Substitutions in a nanobody against sulfate adenylyltransferase

The target is a bacterial sulfate adenylyltransferase, possibly just one domain of it.

Target sequence: MLIAQYGLSKINFNEKLFEAMKSKYGDDAEGRAREWQALINEHMNEELEEQLFAVNKFFNQHEFVNDVSQWGASDYWATPTEFIGHNAGDCEDFVIAKYFTLLEMGVSNDKLRLMYVTATRPTRQAHMVLAYYEQPNSVPLVLDNINRRILPASKRRDLIPIFSFNGDGLWLAKSQGRGRKVQKGGQNSMWVDLNKRMQEELK

Starting nanobody (VHH): QVQLVESGGGLVQPRGSLRLSCAASGFNVSKFLMSWYRQAPGKEREMVSTINVQFGLINYSDSVKGRFTISRDNAKNTVYLHMNSLKPEDTAVYYCNALLSGYEPWGQGTQVTVSS

Structure prediction before any mutation:
Amino acid sequence: MLIAQYGLSKINFNEKLFEAMKSKYGDDAEGRAREWQALINEHMNEELEEQLFAVNKFFNQHEFVNDVSQWGASDYWATPTEFIGHNAGDCEDFVIAKYFTLLEMGVSNDKLRLMYVTATRPTRQAHMVLAYYEQPNSVPLVLDNINRRILPASKRRDLIPIFSFNGDGLWLAKSQGRGRKVQKGGQNSMWVDLNKRMQEELK
Amino acid sequence: QVQLVESGGGLVQPRGSLRLSCAASGFNVSKFLMSWYRQAPGKEREMVSTINVQFGLINYSDSVKGRFTISRDNAKNTVYLHMNSLKPEDTAVYYCNALLSGYEPWGQGTQVTVSS
């Protein structure tokens, strides 16, 4: 006889998080943070394609700030809550927020990479996108804040990979394959600091 | 105003050494992907080395690995290419490049000639 299994536990952020969001960023930010929790809970056990679409759509509603005159970008990576609080960020803020949200939805870390690329349109420039690999050798699906369609990398020839990373390491791009691993996880101080700040926020 | 200025090129004997410099202004070299490229006559421009301090990234093309070293001096906002064991095939114009938000500036280039 099969025993009915209840689903995975819903996440329930501490009310102190929402209170802090309201105090620091205002009522609209608190609302976005509650929508973020609802997004994770609504999609936690859905098919992957629905998870990718929902996450990409939610974060792509935030304002993209790309000030061409701004040099010496901050050496600080925003947590998802800080990004949601500001309702705005640059390309890495989008990618970081999408990455961690998909992890919370149960997408495996080994299927996700934050990918640093040269974008060739309209001009050659730095950009970051999130890559999803169904299998290690798959052509990844690309989640991008600029081109909001989720497309395989083979249809994103406007993006030239340079390197990618996740919690397990950092890989240099190659002409074929997933790239060559050149760092173990936990070696990037900004990544470690980001994760530490996230843990503090969610307590 | 963003500017990249290369220097340190010249004529050198085989197995000699040179240090190229790329002095940057208008942005912090430690926060962006900085690269050395080279272009020999009649050939496509090719990557030689890249550095991004923020990510702890250093990479070399296979043709220069073990012979060239990329580094930076944050106080001078300058990226270096230390070239050792030079070969005639290293003869090229060497360019400094930065990948910024919004565009990708290039320096004017510096000529390296390895006699044979």

The target's site combined strand residues, including Y116, T118, Q125, A126, I162 and F163, with loop residues such as W71, D75, D90 and R124 and a few helical ones such as E92 and M190. Numbering is sequential along each chain and follows no antibody scheme. All structures and binding changes here were computed, and none was measured. Each step was compared with the baseline, the best design up to that point.

When L99->M was introduced into CDR3 of the starting design, predicted binding was greatly weakened. The leucine had packed against target T118, Q125 and A126, whereas methionine kept A126 and shifted toward Y116. Binder G102 and E104 also lost their backbone hydrogen bonds to target T123 and R124. This suggests that leucine's compact, branched shape helped seat the whole loop.

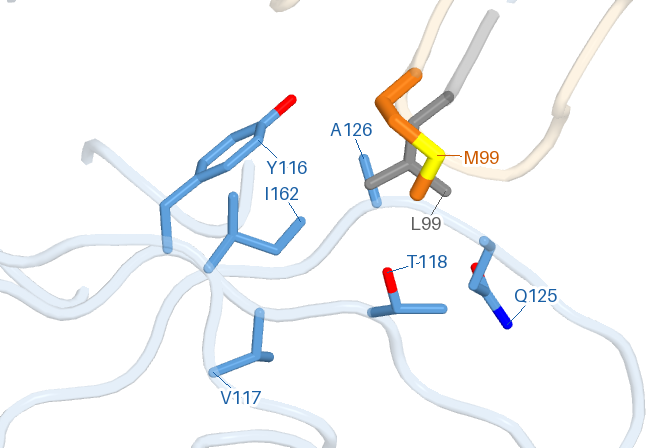
L99->M near target Y116, T118, Q125 and A126, with the old side chain gray, the new one orange and target residues blue. Each close-up shows one of several predicted models, with close polar atoms joined by dashes; the text counts only contacts that most of the models share.

Swapped into the baseline together, L99->S and S101->T in CDR3 severely impaired modelled binding. The variant could not be placed reliably on the target. Serine is small and polar, so it probably could not replace leucine's packing, while binder S101 had only grazed target N66, V68 and W71. The two effects were not separated.

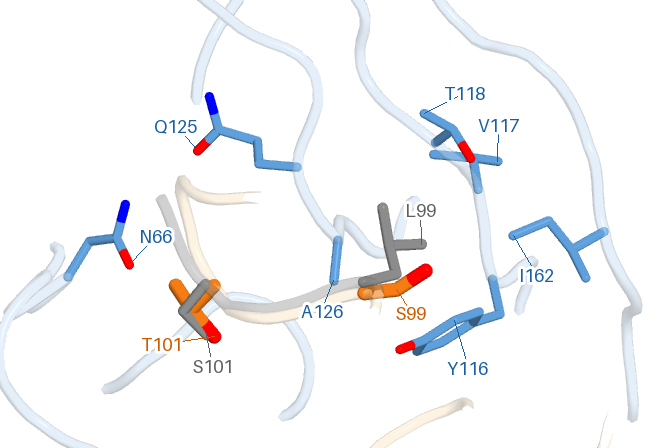
L99->S and S101->T laid onto the baseline pose, near target N66, T118, Q125 and A126.

Given L100->V in CDR3, predicted binding dropped. Valine kept the backbone hydrogen bond to target A126, but packed on target V68 instead of W71. A new salt bridge between binder K31 and target E92 did not make up the difference. The shorter side chain may have been a poorer partner for the broad tryptophan ring.

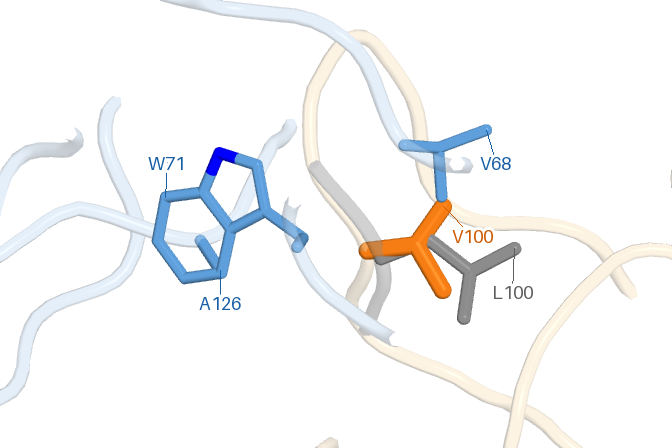
L100->V beside target V68, W71 and A126.

The next variant carried F32->M in CDR1 and Y103->F in CDR3, and was computed to be by far the weaker binder. Binder F32 had lightly brushed target W71 and Y103 had packed against it, but the variant had no dependable pose. Losing an aromatic ring at 32, a hydroxyl at 103, or both may have unsettled the loops around that tryptophan.

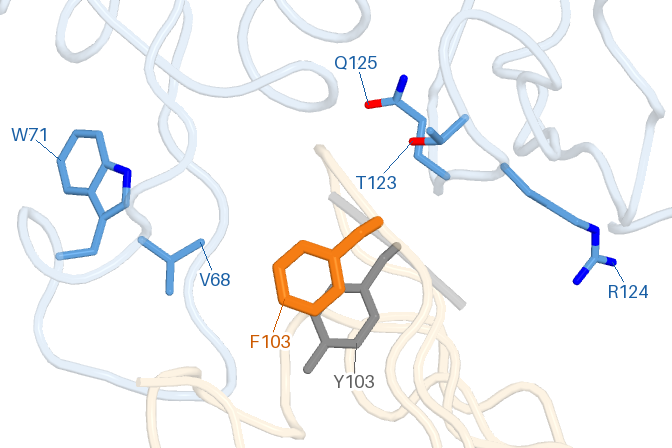
Y103->F with target V68, W71, T123, R124 and Q125.

All told, the variant with F32->Y in CDR1 and G56->K in CDR2 was predicted to bind more weakly. Position 32 traded a faint contact with target W71 for an equally faint one with V68. Lysine kept the glycine's backbone hydrogen bond to target Q183. Binder N59 came off target L172, although F55 gained packing on target L170 and framework K65 no longer sat near the like-charged target R180. These mixed changes did not point to a clear cause.

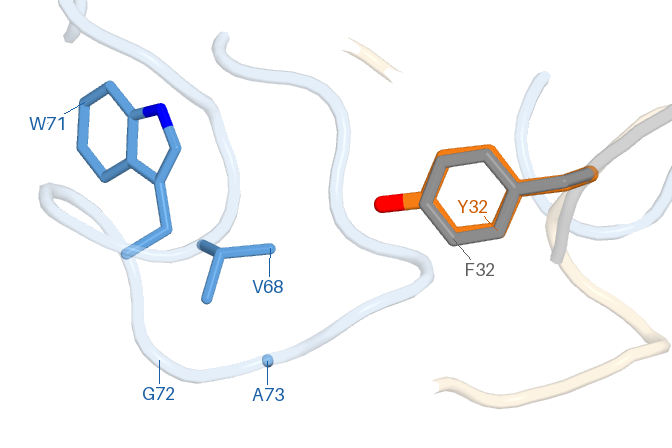
F32->Y near target V68, W71, G72 and A73.

For F27->L in CDR1, the direction of predicted binding was sharply downward. Both side chains made only glancing contact with target W71, so the contacts did not explain the loss. Phenylalanine here often supports the fold of CDR1, and leucine may have done that less well.

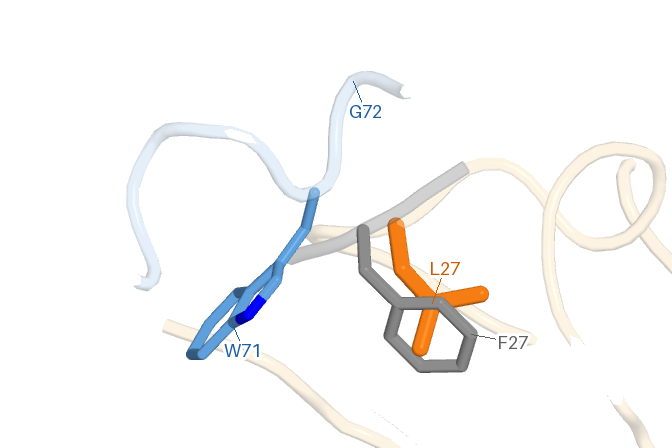
F27->L next to target W71 and G72.

When G56->N in CDR2 and E104->Q in CDR3 were introduced, modelled binding was much weakened, and no convincing pose emerged. Binder G56 had hydrogen bonded through its backbone to target Q183. E104 had held target R124 by a backbone hydrogen bond, packing and a salt bridge. Neutral glutamine cannot form that salt bridge, which is a plausible cost, but replacing the flexible glycine could also have mattered.

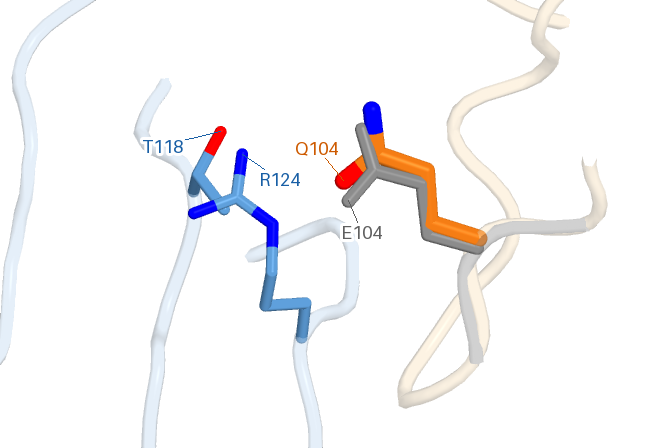
E104->Q laid onto the baseline pose, with target T118 and R124.

Swapped into the baseline, N28->P in CDR1 and S101->K in CDR3 boosted predicted binding. Where serine had only skimmed the surface, the long, positive lysine formed salt bridges with target D90 and E92. Position 28 went from grazing target G72 to grazing W71. The charge pairing is the more visible explanation, but proline may have helped by stiffening CDR1, and neither was tested alone. Both were carried forward in the new baseline.

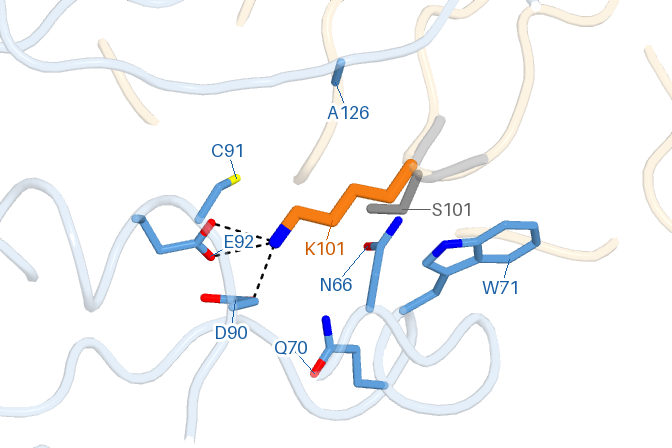
S101->K with target N66, W71, D90 and E92.

Given K31->H in CDR1 and Q54->N in CDR2, computed binding fell. Lysine had formed a salt bridge with target D75 and a hydrogen bond to the backbone of G72, while histidine only hydrogen bonded to and packed on D75. Asparagine stayed against target M190 but lost the backbone hydrogen bond to N188, and binder G56 lost its own to target Q183. Weaker charge pairing and a shifted CDR2 may both have contributed.

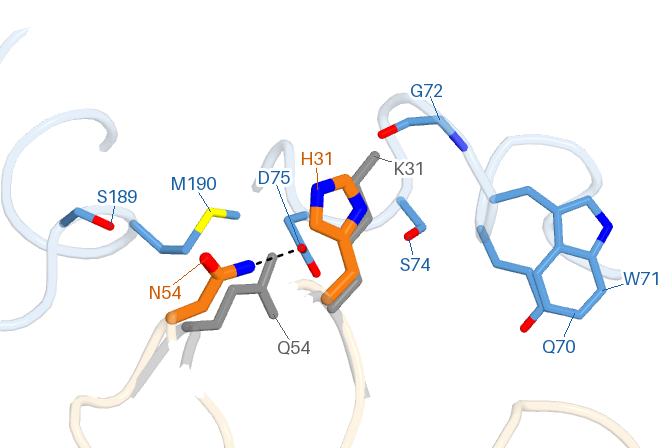
K31->H and Q54->N near target G72, S74, D75 and M190.

A variant with L33->K in CDR1 and Y103->F in CDR3 was built from the baseline, and was predicted to be much the weaker binder. Its position on the target was uncertain. Binder L33 had packed on target I162, a hydrophobic neighbor unlikely to welcome a charge. However, Y103 had rested on target W71, and its substitution had now appeared in two poorly ranked pairs, so the lysine could not take all the blame.

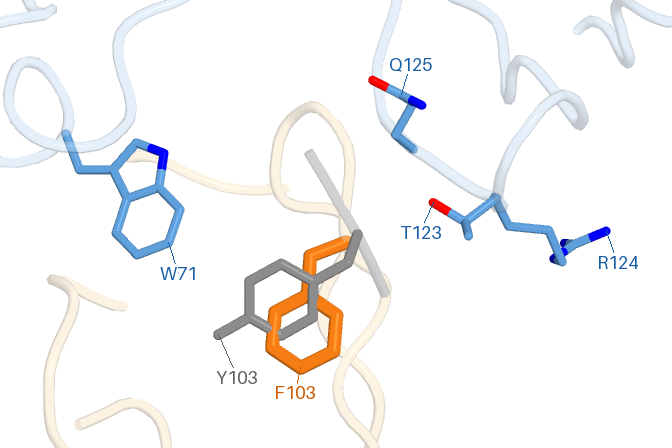
Y103->F laid onto the baseline pose, near target W71, T123, R124 and Q125.

Overall, the variant with G102->I and E104->Q, both in CDR3, was expected to bind far more weakly, and it had no reliable pose. The glycine backbone had hydrogen bonded to target T123 and Q125, and a bulky, beta-branched isoleucine may not have allowed the same turn. The charge that paired with target R124 was again removed, and again its share of the loss was unclear.

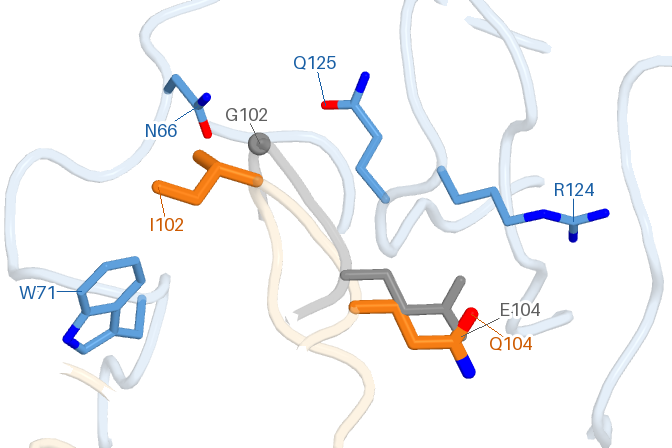
G102->I and E104->Q with target N66, W71, R124 and Q125.

For L99->P in CDR3, modelled binding went steeply down. No trustworthy pose remained to show a replacement for leucine's packing on target T118, Q125 and A126. Proline has less reach and restricts the backbone, so it probably disturbed both the local fit and the path of the loop.

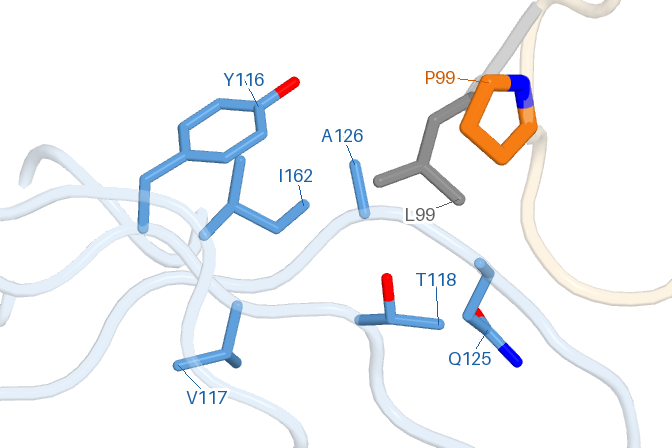
L99->P laid onto the baseline pose, near target Y116, T118, Q125 and A126.

When N52->F was introduced into CDR2, predicted binding improved. Asparagine had hardly reached target Y116, whereas phenylalanine packed against both Y116 and F163. A large nonpolar ring suits these aromatic strand residues and likely filled space that the small amide had left open. As a lone substitution it could take the credit, and it joined P28 and K101 in the baseline.

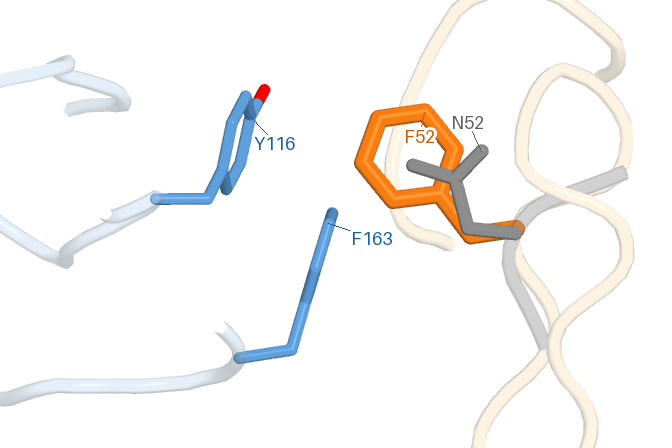
N52->F beside target Y116 and F163.

Swapped in together, G26->E in CDR1 and L100->A in CDR3 impaired computed binding. Glycine had grazed target W71, and glutamate found no consistent partner. Alanine kept both the packing on W71 and the backbone hydrogen bond to target A126, while binder K31, F32 and F52 made new contacts around target G72 and A73. The contacts gave no clear reason for the decline, though alanine offers the tryptophan much less surface.

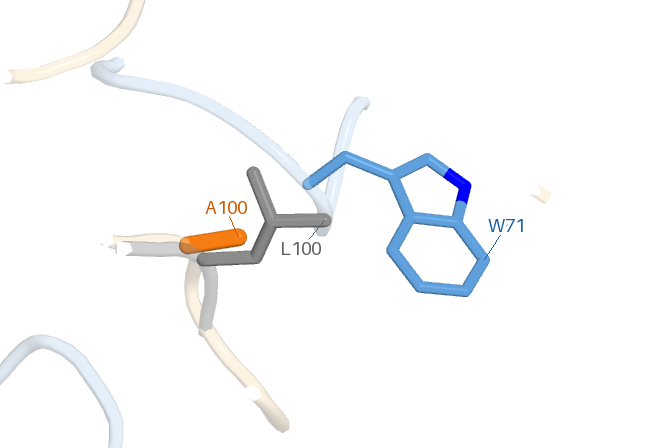
L100->A next to target W71.

Given L99->F in CDR3, predicted binding dropped a long way. The ring kept leucine's contacts with target T118 and A126, lost Q125 and added Y116, V117 and I162. Meanwhile binder L33 moved from target I162 to F163, F27 came off target W71, and K31 lost its hydrogen bond to the target A73 backbone. The larger side chain apparently displaced its neighbors, so touching more residues did not mean a better fit.

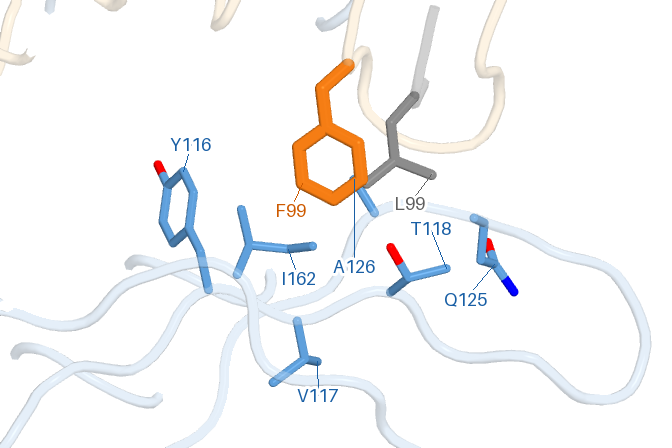
L99->F among target Y116, V117, T118, Q125, A126 and I162.

The variant with L100->Y and G102->K, both in CDR3, was modelled as the weaker binder. Tyrosine still packed on target W71, but the backbone hydrogen bond to target A126 passed to binder K101. Lysine at 102 lost glycine's bond to target T123 and only brushed R124 and Q125. Binder L99 also left target T118 and Q125, and F55 lost its bond to target Q183. The bulkier pair seems to have pushed CDR3 out of position.

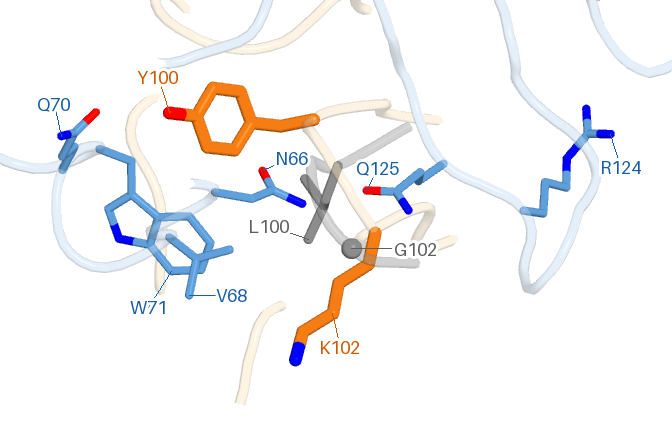
L100->Y and G102->K near target V68, W71, R124 and Q125.

The best design overall carried N28->P, S101->K and N52->F. It was predicted to bind far better than the starting nanobody, with a confidently modelled interface.

Final sequence: QVQLVESGGGLVQPRGSLRLSCAASGFPVSKFLMSWYRQAPGKEREMVSTIFVQFGLINYSDSVKGRFTISRDNAKNTVYLHMNSLKPEDTAVYYCNALLKGYEPWGQGTQVTVSS

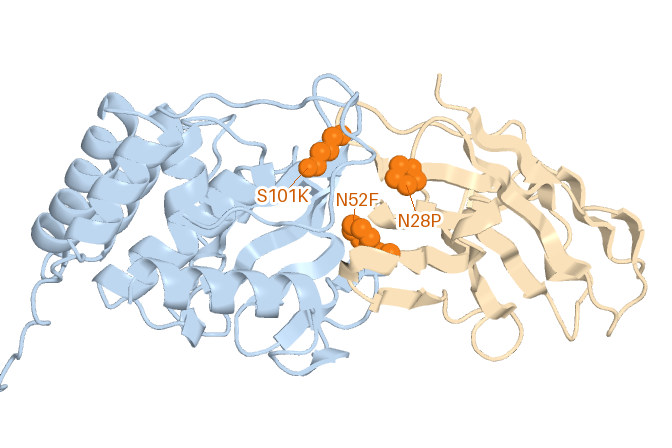
The final complex, with the target pale blue, the binder pale orange and side chains that differ from the start as orange spheres.

For this target, the predictions favor hydrophobic side chains of well-matched size along the strands. That means binder F52 against target Y116 and F163, with binder L33, F55 and L57 covering the nearby I162, F163, F165, L170 and L172. Position 99 favors leucine against target T118, Q125 and A126, since methionine, proline and phenylalanine each scored far worse alone. Target W71 is best met by binder L100 and the CDR1 group of F27, P28 and F32.

Around that packing, the predictions favor complementary charges, with binder K31 at target D75, K101 at target D90 and E92, and E104 at target R124. They also favor keeping the backbone hydrogen bonds from binder Q54, F55 and G56 to target N188 and Q183, and from binder L100, G102 and E104 to target A126, T123 and R124. The clearest things to avoid are replacing L99, shortening L100 to valine and swapping F27 for leucine. Replacing G56 or G102, putting a charge at 33, neutralizing K31 or E104, and removing the Y103 hydroxyl also look unfavorable, though that evidence came only from paired substitutions.